Our target was a redoxin domain-containing protein from Actinomycetes, possibly just one domain of it, and our binder was a nanobody. Every structure and binding effect here was predicted by computation, not measured in a laboratory.

The target sequence: MVDPSLPTVLFAYPATGMPTPLPPGWNEVPGAVGCTLENRLFRNAAARFAADGIALRGVSTQRQDEQAAFAEMEGIPFPLLSDVDLRLAAALRLPTFRSGQTLRLKRLILVVDPERVVRHVIFPVVDIPAAVTESHEAARTLT

The starting nanobody: QVQLQESGGGLVQAGGSLRLSCAASGNTFDIYAMGWYRQAPGKEREFVAAIAESGKAIYADSVKGRFTISRDNAKNTVYLQMNSLKPEDTAVYYCASYDYDYWGQGTQVTVSS

Computed backbone of the complex, before any changes:
Amino acid sequence: MVDPSLPTVLFAYPATGMPTPLPPGWNEVPGAVGCTLENRLFRNAAARFAADGIALRGVSTQRQDEQAAFAEMEGIPFPLLSDVDLRLAAALRLPTFRSGQTLRLKRLILVVDPERVVRHVIFPVVDIPAAVTESHEAARTLT
Amino acid sequence: QVQLQESGGGLVQAGGSLRLSCAASGNTFDIYAMGWYRQAPGKEREFVAAIAESGKAIYADSVKGRFTISRDNAKNTVYLQMNSLKPEDTAVYYCASYDYDYWGQGTQVTVSS
Repeated sequence: MVDPSLPTVLFAYPATGMPTPLPPGWNEVPGAVGCTLENRLFRNAAARFAADGIALRGVSTQRQDEQAAFAEMEGIPFPLLSDVDLRLAAALRLPTFRSGQTLRLKRLILVVDPERVVRHVIFPVVDIPAAVTESHEAARTLT
Repeated sequence: QVQLQESGGGLVQAGGSLRLSCAASGNTFDIYAMGWYRQAPGKEREFVAAIAESGKAIYADSVKGRFTISRDNAKNTVYLQMNSLKPEDTAVYYCASYDYDYWGQGTQVTVSS
């Protein structure tokens, strides 16, 4: 679902661990842990975002089939975009890091207006629940 | 820090059943999402089944209809009921959690023909 007519909260994340296991040492990579929690927090808030006319999108470099399985299992009601080619990362200047042989997106949240101008950036994401709340508040100012 | 402990493996004849358990302990309140993987000798670890905190489950095609994953959040435990076992199900079975590199030590399942 791609709808640029609404203010949009776009959250970039490194990777969830199912069905493909996370690489060794994941727990020690700064900022890598928390992707499932972040997705669940946005899922649980999705009705409030929708009521305020704010679209939600997640993005990672995971394959589309991996993200589809995760979304089905976790009941994610908004699109998870697959940026395996790093096209979105390049267009939006999303920071990356290397995990083994794979480039991953660093955890970051963008608030984008209906004209696709970035109006607010949360980076680094230190406190995931607080960042979800902050993104909602920032996006509401655009409605 | 989460610790995962598998149990319930063993030797069983083809067509038989086993129930694996994975008990989680440590400083987390709940297990967000749990899964089972397996690894046969000389092969890569492969996905078997996963279950979300909500109870929603997904399965590898090779085990659909034969295996059932379930959870008891009060006991921080995830189960894998394995029915209609085949020799190709022989492997070490590991449980793991989402978003973390936490793995159990594995439990051996051997299915004799």

Numbering runs sequentially along each chain, without an antibody scheme. At the start, the binder's CDR3 lay across the target, with Y98 against G17, M18, F70 and M73, D99 hydrogen-bonded to C35 and T36, and Y100 and D101 beside N27. From CDR2, A52, K56 and I58 surrounded target M73, while E53 formed a salt bridge with target R40. Framework residues Y37, F47 and W103 covered the target's P19 and P21.

## Variant 1: K56S and Y98W

Introducing K56S and Y98W lowered predicted affinity sharply. Binder K56 and Y98 had both rested on target M73, with Y98 also reaching G17, M18 and F70. Shortening one and enlarging the other may have spoiled that fit, but no reliable pose emerged to inspect.

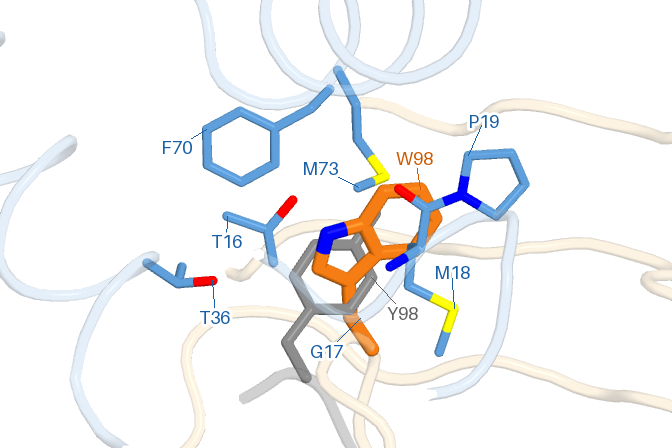
Y98W, overlaid on the earlier pose near target G17, M18, F70 and M73, with the old side chain gray, the new orange and the target blue. Here and below, any dashes link polar atoms that lie close in one sampled model; some don't hold up in repeat predictions, and the text doesn't count them.

## Variant 2: A33G and Y100W

A33G and Y100W, when placed in the starting design, shifted predicted binding favorably. In CDR1, G33 only grazed target R40, much as alanine had. In CDR3, W100 kept the tyrosine's contacts with target N27 and V33. Binder F47 and A50 newly reached target M18, so losing a methyl group or gaining a broader ring may have let the surfaces settle closer. This became the working design.

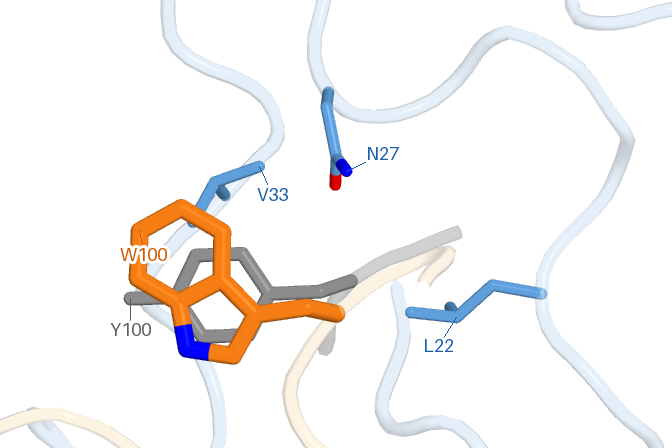
Y100W with target L22, N27 and V33.

## Variant 3: I31G and D101G

With I31G and D101G, the complex was predicted to form more readily. Binder I31 had made no lasting contact, whereas G31 hydrogen-bonded through its backbone to target R40. G101 gave up the aspartate's contacts with target P24 and G25 but kept the backbone bond to N27. Glycine's flexibility may have helped, although binder Y32 lost its packing on target R40, and binder Y37 its bond to target P19. Both substitutions were carried forward.

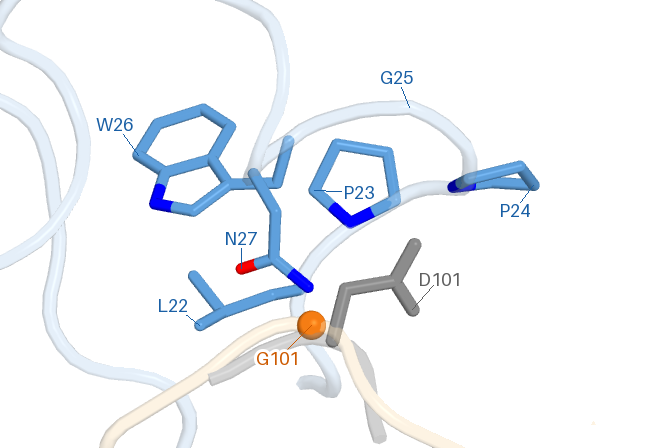
D101G beside target P24, G25, W26 and N27.

## Variant 4: A57I and I58R

Computationally, the binder carrying A57I and I58R bound more favorably than the working design. Position 57 still only brushed target M73. R58 kept the isoleucine's packing on target M18 and M73, added A69, and took over a salt bridge to E72 from binder K56. Arginine's long stem and charged tip plausibly suit this greasy patch with an acidic edge. The pair joined the working design.

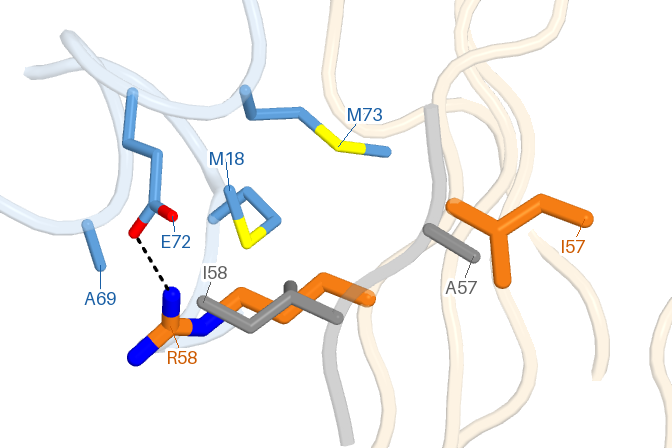
I58R and A57I with target M18, A69, E72 and M73.

## Variant 5: A52M and G101K

The bottom line on A52M and G101K was much poorer predicted binding. Binder A52 had sat against target M73, and G101 had bonded to target N27 through its backbone. Long side chains may have crowded either spot, though the model found no dependable pose.

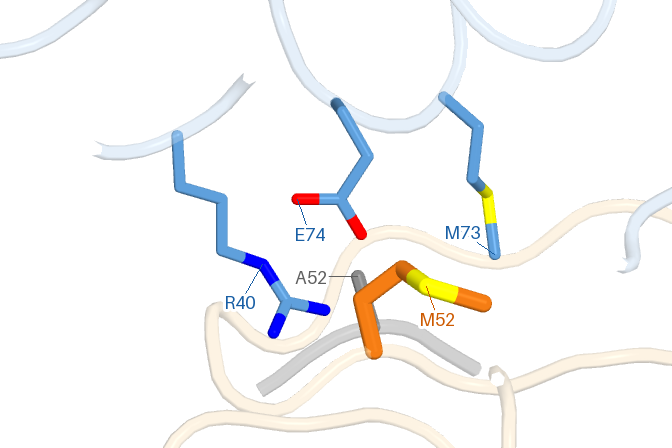
A52M, overlaid on the earlier pose near target R40, M73 and E74.

## Variant 6: A52H and R58N

Modelled engagement of the target by the A52H and R58N variant waned dramatically. Histidine put a ring where alanine had met target M73, and asparagine lacked the reach and charge that had linked binder R58 to target E72. Without a trustworthy pose, both explanations remained guesses.

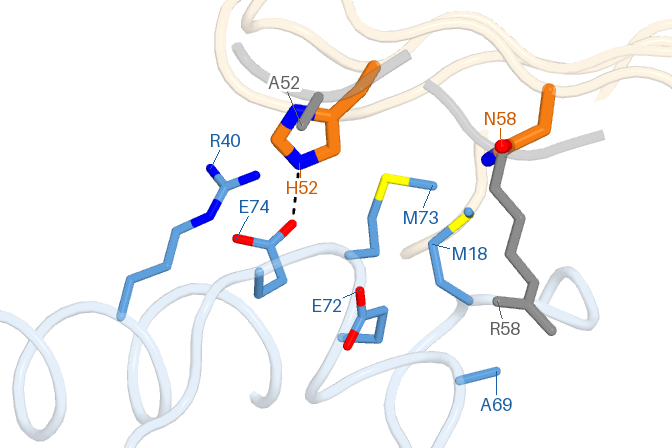
A52H and R58N with target M18, A69, E72 and M73.

## Variant 7: R58F and D99N

Introducing R58F and D99N cut expected affinity severely. F58 still covered target M18, A69 and M73 but could not pair with E72. N99 hydrogen-bonded to the backbone of target T36, yet lost the salt bridge that binder D99 had by now formed with target R40. Binder K56 picked up target E72, which apparently did not make up for the missing charges.

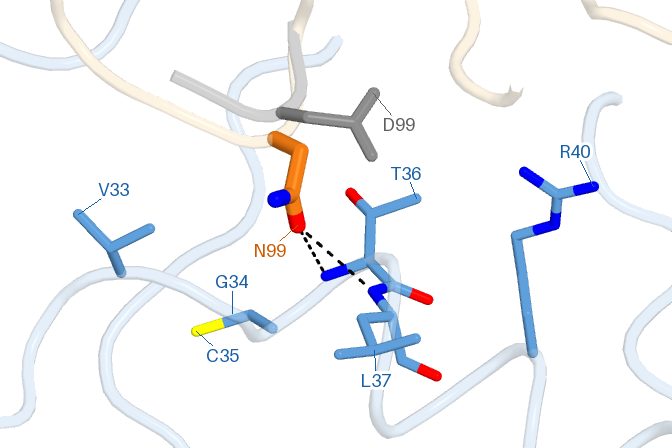
D99N with target C35, T36 and R40.

## Variant 8: G33K and I51H

G33K and I51H, when placed in the working design, shifted predicted binding very unfavorably. K33 pressed on target M18, while H51 lost the isoleucine's faint touch on target M73. The nanobody moved: its F47 left target M18 and P19, and its Y37 lost a hydrogen bond to target G17. The lysine may have wedged the framework away.

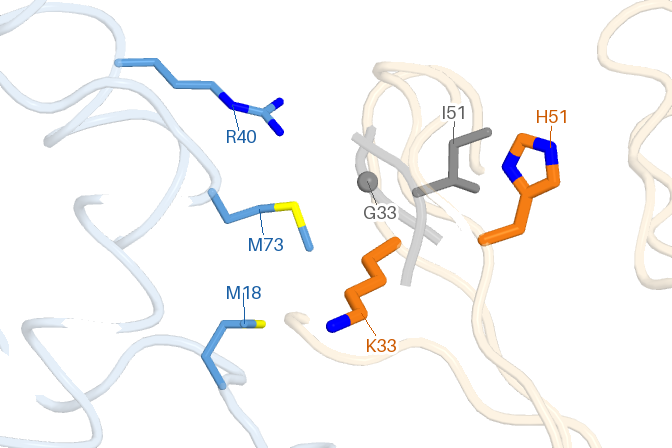
G33K and I51H with target M18, R40 and M73.

## Variant 9: G31I and R58F

With G31I and R58F, the complex was expected to form less readily. Restoring isoleucine removed position 31's backbone bond to target R40, and F58 again kept the packing without the bridge to target E72. Binder Y98 also lost contacts with target G17 and E74, while W100 gained contacts with target N27 and V33. Variant 7 shared R58F and fell further, hinting that D99N had its own cost.

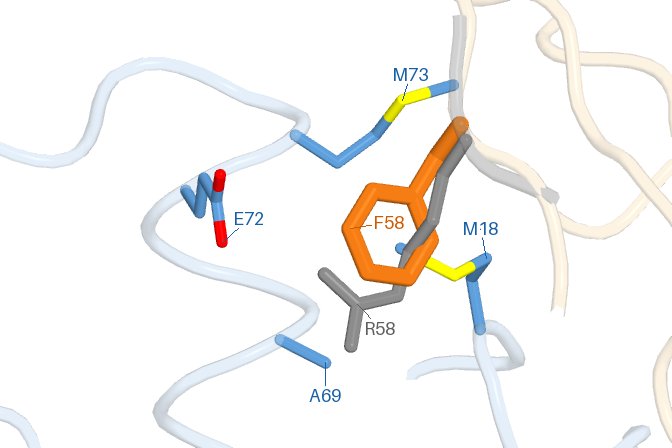
R58F with target M18, A69, E72 and M73.

## Variant 10: I57W and D99F

Computationally, the binder carrying I57W and D99F bound far less well than the working design. W57, for all its size, only skimmed target M73. F99 packed against target T36, R40 and E74 but gave up the salt bridge to R40. Together with D99N, this suggested that the site preferred a negative charge to extra packing.

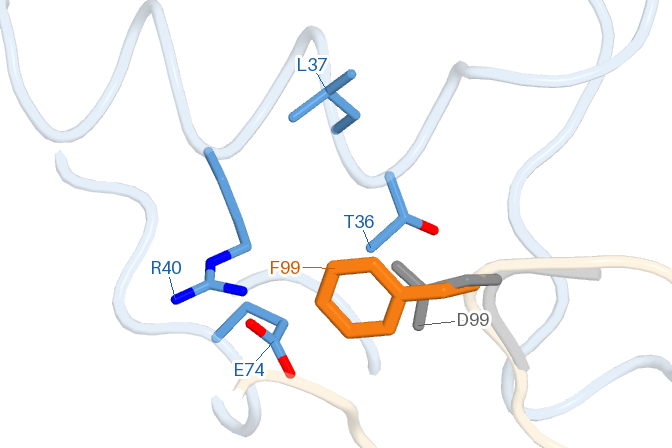
D99F with target T36, R40 and E74.

## Variant 11: Y32E and Y102H

For Y32E and Y102H, the bottom line was essentially unaffected predicted binding. E32, like the tyrosine, hardly met target R40 and formed no salt bridge. H102 kept a ring against target N27. Binder G101 lost its bond to N27, perhaps offset by binder A50 and W103 reaching target M18 and P24. The working design stayed as it was.

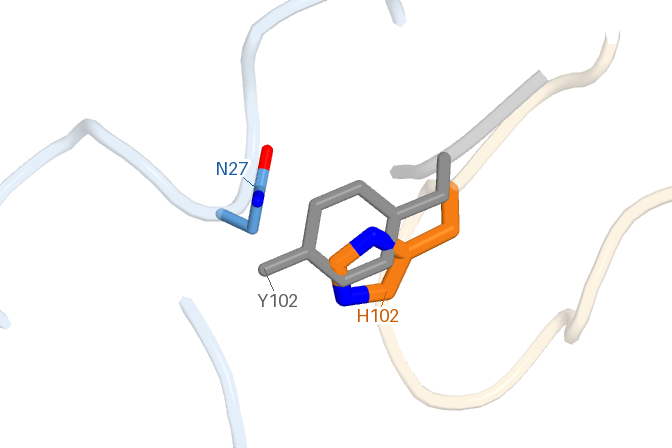
Y102H with target N27.

## Variant 12: K56F and Y102F

Predicted engagement by the K56F and Y102F variant weakened. F56 added packing on target E72 to the lysine's contact with M73, and F102 stayed on target N27, while binder Y98 slipped off target E74. Losing a positive charge near acidic residues may have mattered, but the contacts offered no clear explanation.

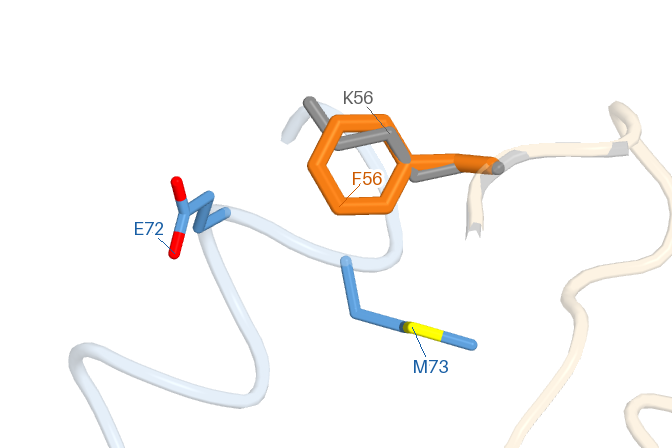
K56F with target E72 and M73.

## Variant 13: Y98H and Y102F

Introducing Y98H and Y102F greatly lowered modelled affinity. H98 held on to target G17 and M18 but lost the tyrosine's packing on M73 and E74 and its hydrogen bond to E74. F102 again stayed on target N27. Since variant 12 shared Y102F and suffered less, the shorter ring at 98 was the likelier cause.

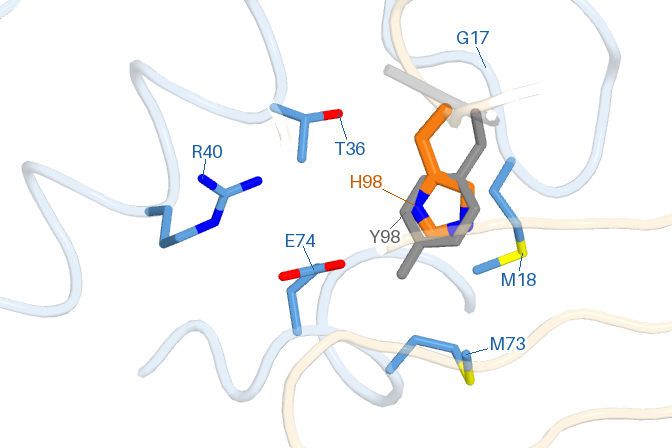
Y98H with target G17, M18, M73 and E74.

## Variant 14: G33E and Y102Q

G33E and Y102Q, once in the working design, shifted computed binding strongly for the worse. Unlike glycine, E33 reached target M18 and formed a salt bridge with R40. Q102 swapped packing on target N27 for a hydrogen bond. However, binder F47 left target P19, and binder R58 lost target A69 and E72. The new bridge seemed to come at the expense of the wider fit.

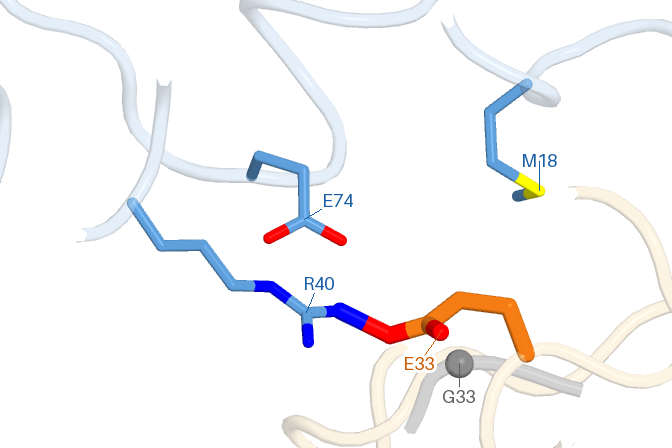
G33E with target M18, R40 and E74.

## Variant 15: K56S and Y98W

With K56S and Y98W, now on the updated working design, the complex was predicted to form less readily. The drop was milder than in variant 1, and a pose survived. W98 kept the tyrosine's partners and added target F70, while S56 nearly lost contact with target M73. That pointed toward the shortened side chain at 56, although neither substitution was tested alone.

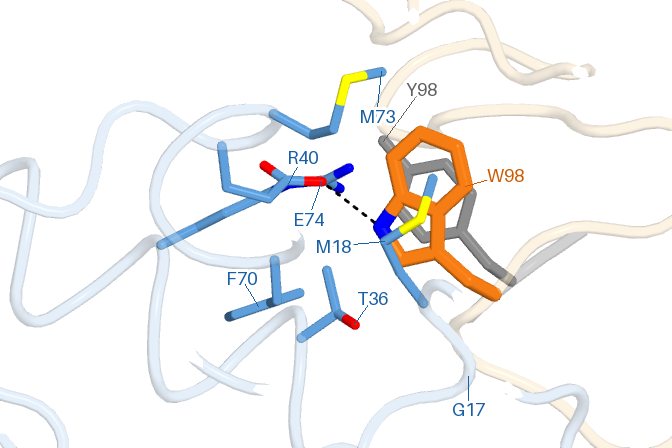
Y98W with target G17, M18, F70, M73 and E74.

## Variant 16: G33D and Y102S

Computationally, the binder carrying G33D and Y102S bound much worse than the working design. D33 met target M18 and paired with R40, but sat near the like charge of E74. S102 lost the tyrosine's hold on target N27. The pose moved, bringing binder E53 near target E74 too and breaking the framework's contacts with target G17, M18 and P19. Like lysine and glutamate, aspartate may have been too bulky at 33.

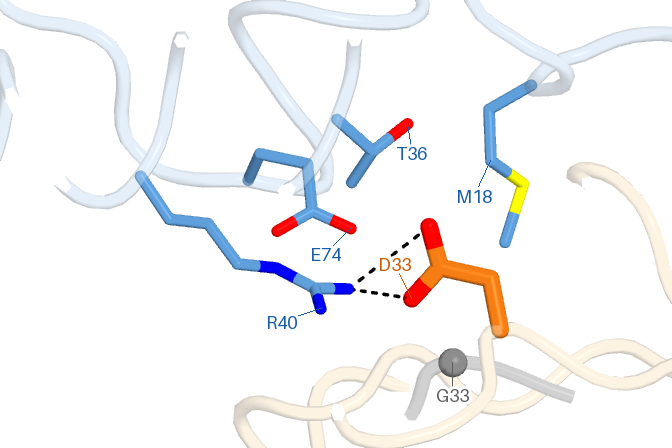
G33D with target M18, R40 and E74.

## Variant 17: I57Y and Y98P

The bottom line on I57Y and Y98P was far poorer expected binding, with no credible pose. Binder I57 had been peripheral, but Y98 had spanned target G17, M18, M73 and E74. Proline lacks both the aromatic ring and the backbone NH, and restricts the loop's shape, making it the stronger suspect.

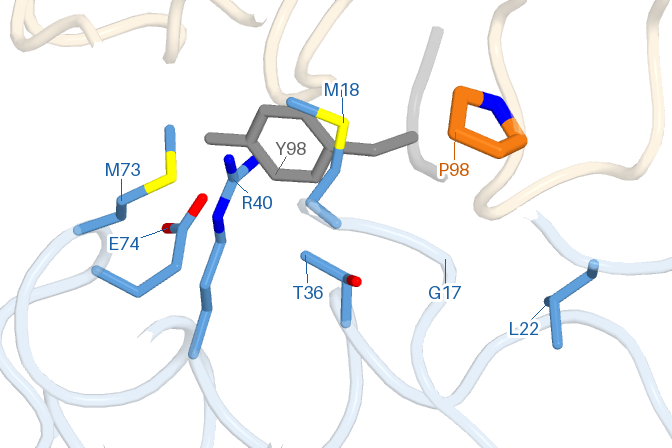
Y98P with target G17, M18, M73 and E74.

## Variant 18: R58F and G101K

Predicted engagement by the R58F and G101K variant fell steeply, and no pose could be trusted. The substitutions removed the charge facing target E72 and the glycine beside target N27. Other R58F variants had kept a pose, whereas both G101K variants lost theirs, suggesting that lysine fitted poorly at 101.

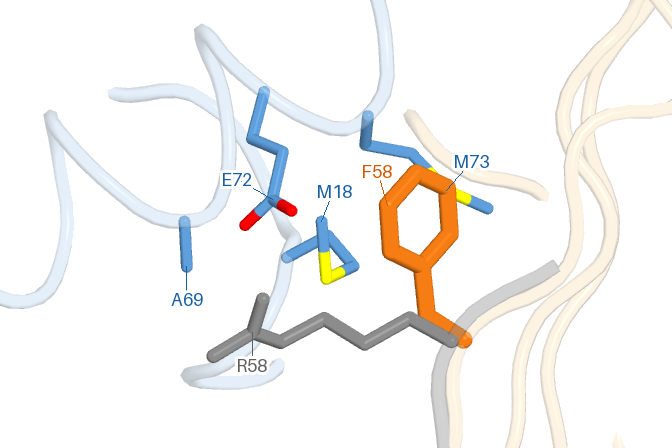
R58F, overlaid on the earlier pose near target M18, A69, E72 and M73.

## What the target asked for

The best design was variant 4, carrying I31G, A33G, A57I, I58R, Y100W and D101G. Its interface was modelled with confidence, and it was predicted to bind far better than the start.

The final sequence: QVQLQESGGGLVQAGGSLRLSCAASGNTFDGYGMGWYRQAPGKEREFVAAIAESGKIRYADSVKGRFTISRDNAKNTVYLQMNSLKPEDTAVYYCASYDWGYWGQGTQVTVSS

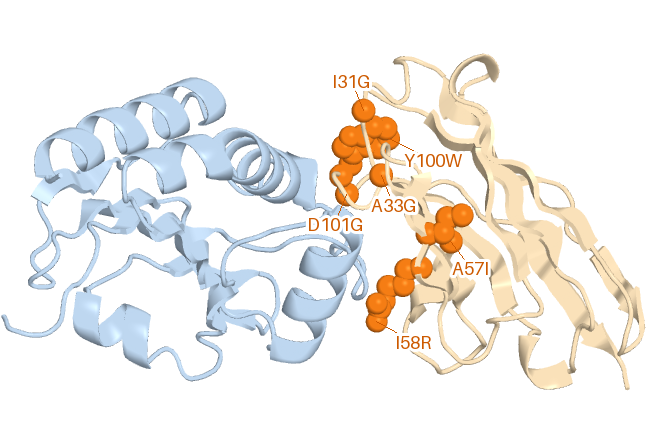
The whole final complex, with the target pale blue, the binder pale orange and the changed side chains as orange spheres.

Because substitutions came in pairs, the lessons for single positions remained inferences. The predictions favored a large aromatic at binder position 98, with tyrosine spanning target G17, M18, M73 and E74. They favored opposite charges on either side: R58 lying across target M18 and M73 to reach E72, and D99 facing target R40. Around these, binder Y37, F47 and W103 covered the target loop from G17 to P21, a long K56 rested on target M73, and a ring at 102 met target N27.

Elsewhere the predictions favored small residues: glycine at binder positions 31 and 101, where the backbone did the bonding, glycine at 33, and alanine at 52. The changes to avoid were bulk at those positions, loss of charge at 58 or 99, a smaller residue at 98, and any new salt bridge that pulled the framework off the target's loop.